The nanobody covers a mostly helical surface of an Imm70 family immunity protein from Actinomycetes, where aromatic and aliphatic side chains lie among charged ones. All structures and binding effects described here are computed, not measured.

Target sequence: MLESTDGQRLLDLGGHELTHSILSIVTVHLQSLLPQVPLAVQFLRFGTCAASDAQETARQLNLVRDALAQVSPEDAIWDLNDRTVLPPWTGNLSPIVTSCANLYTTSDGRDLLWELVVLLTYASVVETSVRVID

Starting binder: QVQLVESGGGLVQAGGSLRLSCAASGFEFSLNPLYWYRQAPGKEREWVAAIDPGGDNTEYADSVKGRFTISRDNAKNTVYLQMNSLKPEDTAVYYCYVLEDGDYWGQGTQVTVSA

The predicted pose of the binder on its target:
């Protein structure tokens, strides 16, 4: 789970697999973006963000989301470290999914990347950090 | 360059409704999430609602869920906040916000809800 440290916002991602998959897609399909989004990469990798970094991390994650809108969901990579492992939605992709930008959901069924942008933007404005709990 | 101008605030009795508008210019409106915040006297600025660039995804603070609706019209570069079932605790200055290459806030519009 991710939490703003003021305790006001919580997101349940179910685990690290989804953010790892997002980072895998960026690493393989969006390499030219990587120099522009180091804080978003750090956030996707570790799930933590200091209050002082929240504004720039939110801006960078929105750039990642926009770029993923150009990547077909069929090109998703589940695990860069083992490309033989297929995504769990293989053969069962929802017709609502139009790209890698809206491919991932939180445990309660919300758009994962959208919710992360909202969480980081919140943290930026109220000057709080984001951390992993559990 | 980036300009956000709120309107539609006013005085309303509890249980009433208001619709706020924020006219935006000077950035790629259709590529950016838009946000509403509010600030009551002596309190910190509080997040109210968010809407993604396409208008397909929204999010709300728990205090306003079911009562407020954010929407946008990308052809008019305008974001809206429909506020229903207003309570005295909704009294605040309401701000439109965008994160572009930095923080951009409108000047705000006052909403006052009388008991």
């Amino acid at each position: 789970m991710l939490e703003s440290t003021d305790g006001q916002r919580l997101l349940d991602l179910g685990g690290h697999e989804l953010t790892h998959s997002i980072l895998s897609i960026v690493t393989v399909h969006l390499q030219s973006l990587l120099p522009q989004v180091p804080l978003a990469v750090q956030f996707l990798r570790f799930g933590t963000c200091a209050a002082s970094d929240a504004q720039e991390t939110a801006r960078q994650l929105n750039l990642v989301r926009d770029a993923l809108a150009q990547v077909s969901p069929e090109d998703a990579i589940w695990d860069l470290n083992d490309r033989t492992v297929l995504p769990p939605w293989t053969g069962n992709l929802s017709p609502i999914v139009t790209s890698c930008a809206n491919l991932y959901t939180t445990s309660d069924g919300r758009d994962l990347l959208w919710e992360l942008v909202v969480l980081l933007t919140y943290a930026s404005v109220v000057e709080t950090s984001v951390r992993v709990i559990d | 360059q980036v300009q956000l101008v709120e309107s539609g605030g006013g005085l309303v009795q509890a249980g009433g409704s208001l619709r706020l508008s924020c006219a935006a210019s000077g950035f790629e409106f259709s590529l950016n999430p838009l946000y509403w915040y509010r600030q009551a006297p002596g309190k910190e600025r509080e997040w109210v609602a968010a809407i993604d660039p396409g208008g397909d995804n929204t999010e709300y603070a728990d205090s306003v869920k079911g009562r407020f609706t954010i929407s946008r019209d990308n052809a008019k570069n305008t974001v809206y906040l429909q506020m229903n079932s207003l309570k005295p605790e909704d009294t605040a200055v309401y701000y439109c916000y965008v994160l572009e290459d930095g923080d951009y806030w409108g000047q705000g519009t006052q909403v006052t809800v009388s008991a």

Numbering is sequential along each chain, without an antibody scheme. Initially, binder Pro33, Ala50, Asp52 and Asn57 gather around target Trp114, while binder Tyr37, Tyr97 and Trp105 meet target Val125. Each step mutates the incumbent, the best binder so far, which is replaced only when a variant improves on it.

Step 1 checks glutamine in place of Tyr35 (CDR1) and asparagine in place of Leu99 (CDR3); in silico, the pair looks like a downgrade. Tyr35 hydrogen-bonds to target Thr121, and Leu99 rests against target Gln55 and Ala58. The variant cannot be placed reliably, so lost nonpolar packing is only a plausible cause.

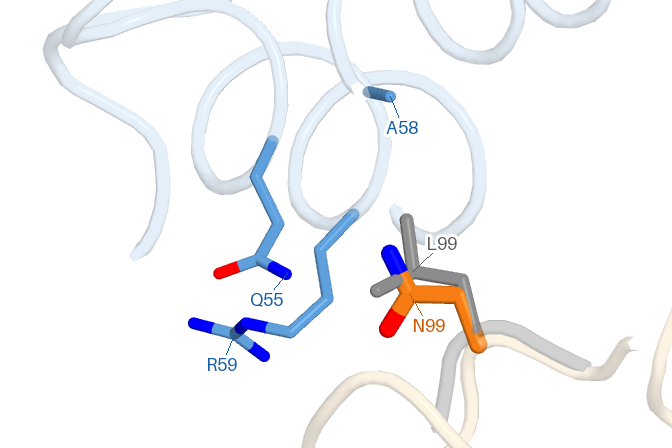
Asparagine in place of Leu99 is shown with target Gln55, Ala58 and Arg59, the old side chain gray, the new orange and the target residues blue. Throughout, dashed lines are the polar contacts of just the one model drawn; the discussion ignores those that don't recur across predictions.

When step 2 applies tyrosine in place of Ala50, alanine in place of Asp52 and phenylalanine in place of Asp103, binding is expected to weaken. The mutations remove a CDR2 salt bridge to target Arg65 and a CDR3 hydrogen bond to target Gln55, and add bulk beside target Trp114. The resulting geometry is uncertain.

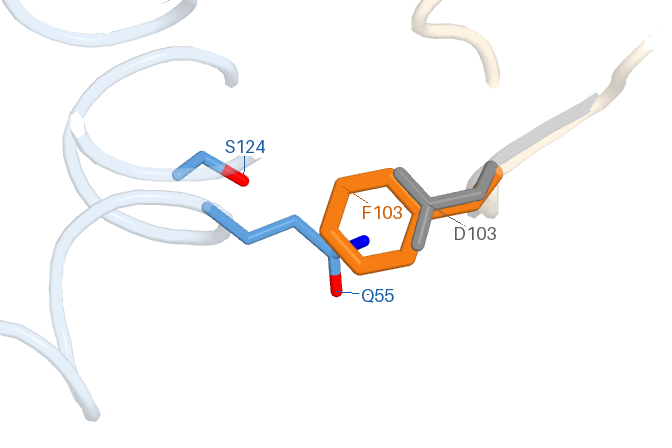
Phenylalanine in place of Asp103 is shown with target Gln55 and Ser124.

In step 3, phenylalanine in place of Ile51, tryptophan in place of Asp101 and glutamate in place of Asp103 together disfavor predicted binding. Ile51 and Asp101 only graze target Trp114 and Arg59, respectively, while Asp103 bonds to target Gln55. Larger side chains may fit poorly here, but no dependable pose emerges.

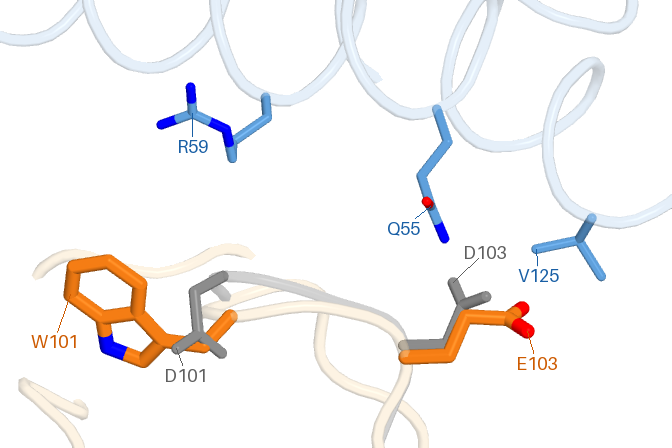
Glutamate in place of Asp103 and tryptophan in place of Asp101 appear with target Gln55, Arg59 and Val125.

For step 4, glutamate gives way to aspartate at position 59, and the computed binding call is an improvement. In CDR2, Glu59 pairs with target Arg110 and touches target Val118; the shorter Asp59 instead forms a salt bridge with target Arg9. Both lie near target Glu115, so the new pairing seems a likelier explanation than relief of repulsion. Asp59 is carried forward.

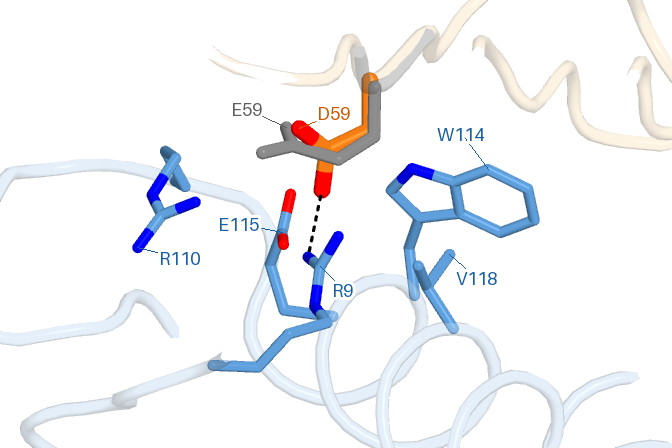
Aspartate in place of Glu59 is shown with target Arg9, Arg110, Glu115 and Val118.

Modeling of step 5 suggests that glutamate in place of Asp52 loosens binding. The aspartate pairs with target Arg65 while lying against target Trp114. Because charge is conserved, the extra length is the likely difficulty, although the new contacts are unresolved.

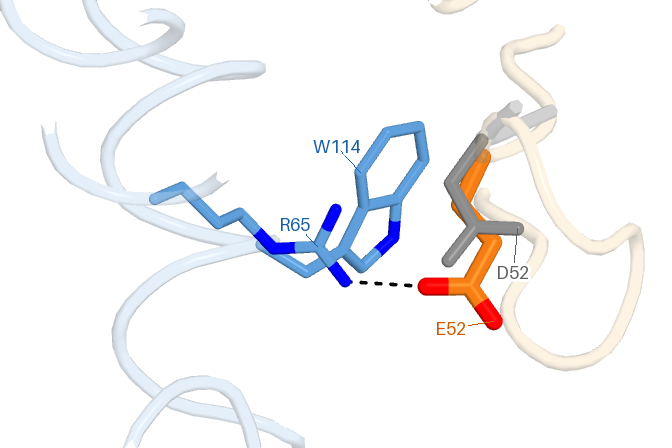
Glutamate in place of Asp52 is shown with target Arg65 and Trp114.

Step 6 checks tryptophan in place of both Pro33 and Ala50, which looks like a large downgrade in silico. Both small residues sit against target Trp114, and Pro33 also meets target Asn62. Two indole rings may overcrowd this patch; the variant finds no convincing placement.

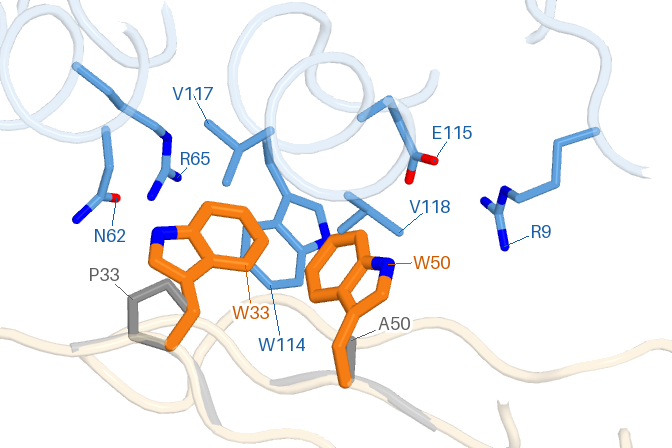
Tryptophans in place of Pro33 and Ala50 appear with target Asn62, Trp114 and Val118.

When step 7 applies tyrosine in place of Asn32 and alanine in place of Asp103, binding is expected to strengthen. Position 32 in CDR1 makes no lasting target contact before or after, and Ala103 gives up the hydrogen bond to target Gln55. These local changes do not explain the gain, though framework Trp47 newly meets target Tyr122. Both mutations are kept.

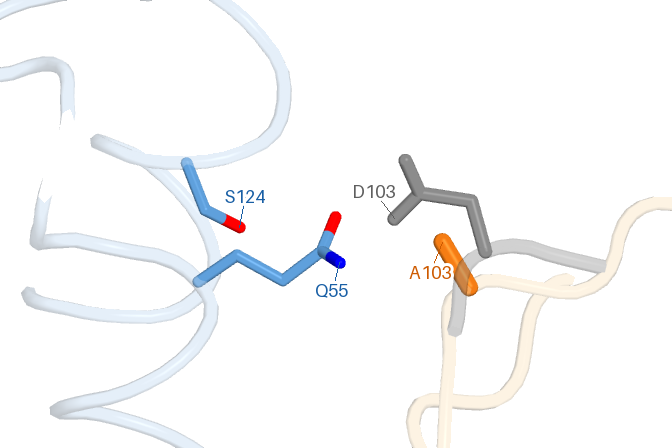
Alanine in place of Asp103 is shown with target Gln55 and Ser124.

In step 8, threonine in place of Pro33 and leucine in place of Tyr97 strongly disfavor predicted binding. The proline contacts target Asn62 and Trp114, and the CDR3 tyrosine covers target Thr121 and Val125. Their rings may supply a fit that branched side chains lack, but the variant's position is unclear.

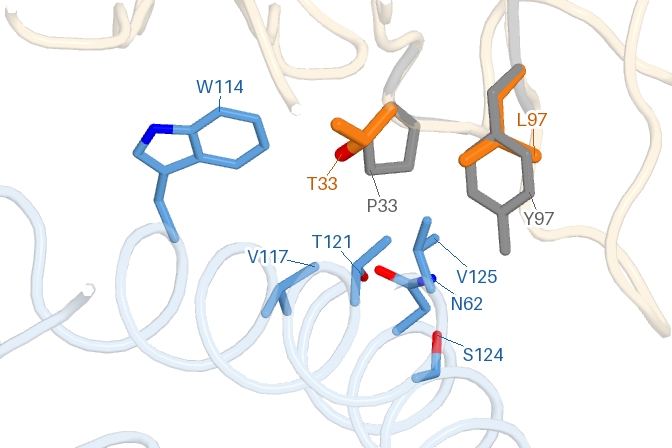
Threonine in place of Pro33 and leucine in place of Tyr97 appear with target Asn62, Trp114, Thr121 and Val125.

Step 9 combines histidine in place of Tyr35, valine in place of Ile51 and arginine in place of Asn57; computed binding is much weaker than the incumbent's. Histidine may fall short of target Thr121, and arginine may crowd target Trp114 where Asn57 rests. Without a trustworthy pose, both remain conjecture.

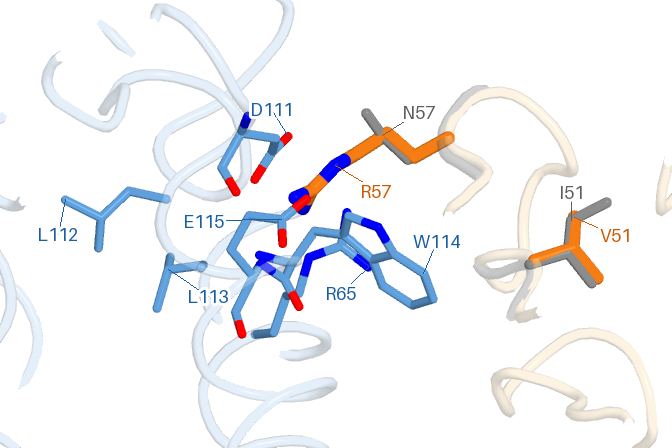
Arginine in place of Asn57 and valine in place of Ile51 appear with target Arg65, Asp111 and Trp114.

Modeling of step 10 suggests that asparagine in place of Tyr97 and tryptophan in place of Ala103 greatly loosen binding. CDR3 loses its ring over target Thr121 and Val125 and gains one where alanine merely brushes target Gln55. The new contacts are uncertain, but as in step 8, losing Tyr97 may contribute.

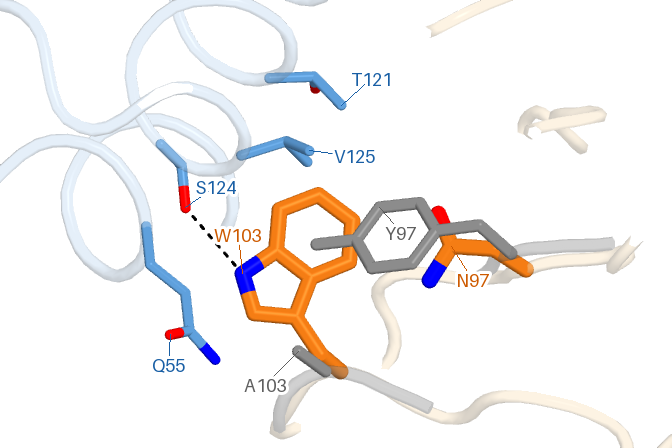
Tryptophan in place of Ala103 and asparagine in place of Tyr97 appear with target Gln55, Thr121 and Val125.

Step 11 checks leucine in place of Ala50, isoleucine in place of Asp52 and phenylalanine in place of Leu99; in silico, this looks like a severe downgrade. The binder adopts a different pose. Positions 50 and 52 leave target Trp114 for Thr27 and Leu80, respectively. Position 99 leaves target Gln55, Ala58 and Arg59 for Pro38, Val41 and Gln42, with a backbone hydrogen bond to target Arg45. Added hydrophobic bulk apparently cannot replace the original fit and the salt bridge to target Arg65.

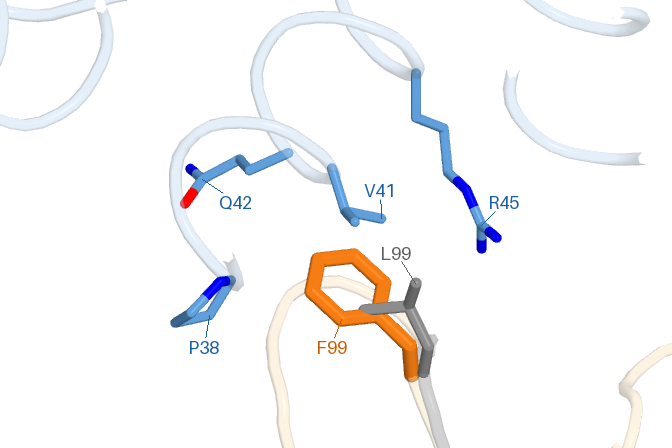
Phenylalanine in place of Leu99 is shown with target Pro38, Val41, Gln42 and Arg45.

When step 12 applies valine in place of Pro33 and arginine in place of Ala50, binding is expected to weaken sharply. Both original residues adjoin target Trp114, and no clear arrangement replaces theirs. Every enlargement of Ala50 so far accompanies a loss, suggesting limited room, though none is tested alone.

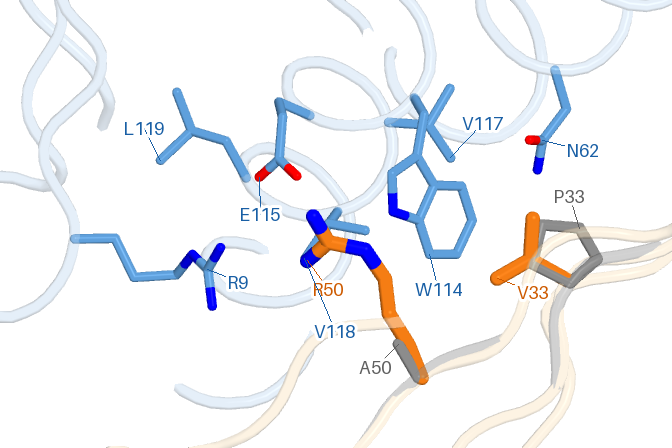
Valine in place of Pro33 and arginine in place of Ala50 appear with target Asn62, Trp114 and Glu115.

In step 13, glutamate in place of Asp52, now on the incumbent carrying Tyr32 and Ala103, strongly disfavors predicted binding. Glu52 retains the contacts with target Arg65 and Trp114 but brings its carboxylate near target Asp111. Repulsion may therefore be a cost of the longer reach.

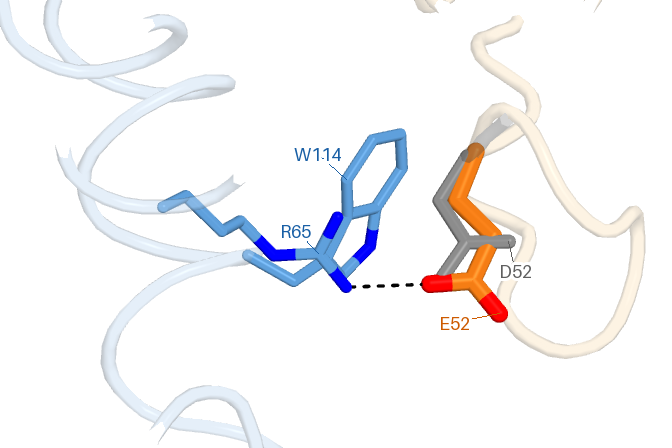
Glutamate in place of Asp52 appears with target Arg65 and Trp114.

Step 14 pairs asparagine in place of Asp52 with tryptophan in place of Gly102, and the computed binding call is a large loss. Asparagine lacks the charge that pairs with target Arg65, while tryptophan adds bulk where glycine skims target Gln55. Either could matter, and the complex is poorly defined.

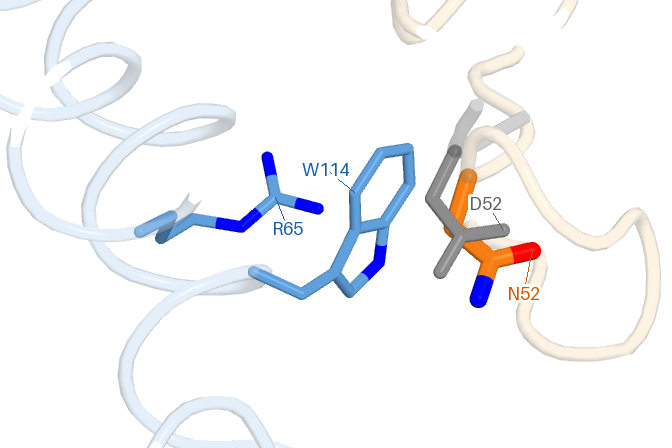
Asparagine in place of Asp52 is shown with target Arg65 and Trp114.

The modeled complex in step 15 suggests that serine in place of Leu31 and glutamate in place of Pro53 tighten binding. Ser31 loses leucine's faint contact with target Asp66. Whereas Pro53 hardly reaches target Arg65, Glu53 takes over that salt bridge from Asp52, despite the nearby target Asp66. Binder Asp59 also gains a bridge to target Arg110, and Pro33 loses contact with target Asn62. Rearranged charge pairing plausibly explains the gain, and both mutations are kept.

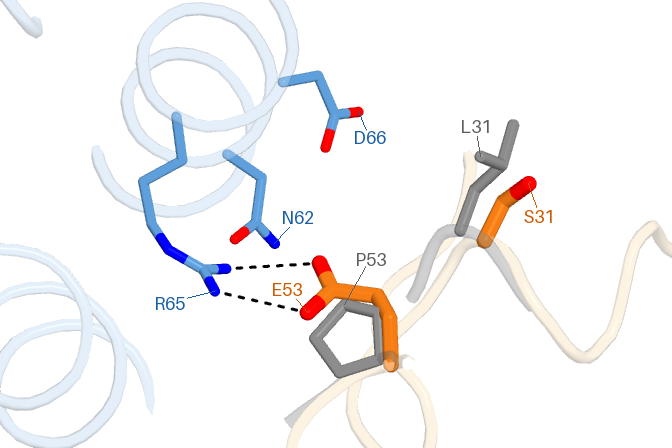
Glutamate in place of Pro53 and serine in place of Leu31 appear with target Asn62, Arg65 and Asp66.

Step 16 checks glutamate in place of Asp52 with aspartate in place of Gly102; in silico, it looks like a wash. Glu52 stays against target Trp114 and regains the bridge to target Arg65, but again approaches target Asp111. Asp102 adds a hydrogen bond to target Gln55. Cost and benefit may cancel, and the incumbent stands.

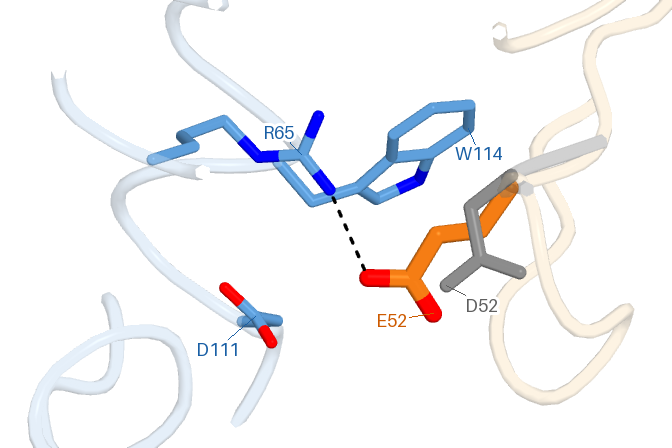
Glutamate in place of Asp52 is shown with target Arg65, Asp111 and Trp114.

When step 17 applies valine in place of Ile51, isoleucine in place of Glu100 and aspartate in place of Gly102, binding is expected to strengthen. Positions 51 and 100 remain in marginal contact with target Trp114 and Arg59, respectively. Asp102 again hydrogen-bonds to target Gln55, a plausible contributor that is not isolated. All three mutations are retained.

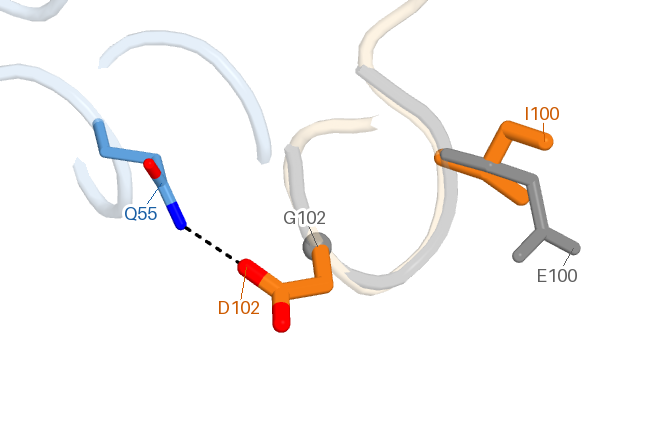
Aspartate in place of Gly102 and isoleucine in place of Glu100 appear with target Gln55.

This incumbent is the best design overall and is predicted to bind far better than the start, with a confidently modeled interface. It carries Ser31, Tyr32, Val51, Glu53, Asp59, Ile100, Asp102 and Ala103.

Final binder: QVQLVESGGGLVQAGGSLRLSCAASGFEFSSYPLYWYRQAPGKEREWVAAVDEGGDNTDYADSVKGRFTISRDNAKNTVYLQMNSLKPEDTAVYYCYVLIDDAYWGQGTQVTVSA

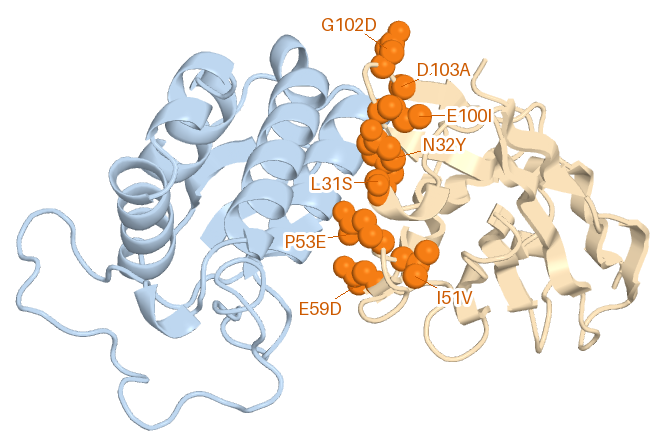
The final complex shows the target in pale blue, the binder in pale orange and side chains that differ from the start as orange spheres.

The predictions favor compact binder residues around target Trp114: Pro33, Ala50, Asp52 and Asn57. They also favor retaining the aromatic Tyr35, Tyr37, Trp47, Tyr97 and Trp105 over target Val118, Thr121, Tyr122 and Val125, and the aliphatic Leu99 against target Gln55, Ala58 and Arg59. Acidic side chains complete the interface, with Glu53 facing target Arg65, Asp59 facing target Arg9 and Arg110, and Asp102 hydrogen-bonding to target Gln55.

The predictions argue against enlarging Ala50, removing the charge of Asp52 or replacing Pro33, Tyr35, Tyr97 or Leu99, although that evidence comes from combined mutations. Single mutations suggest that reach matters even when charge is conserved: aspartate is favored over glutamate at both 52 and 59.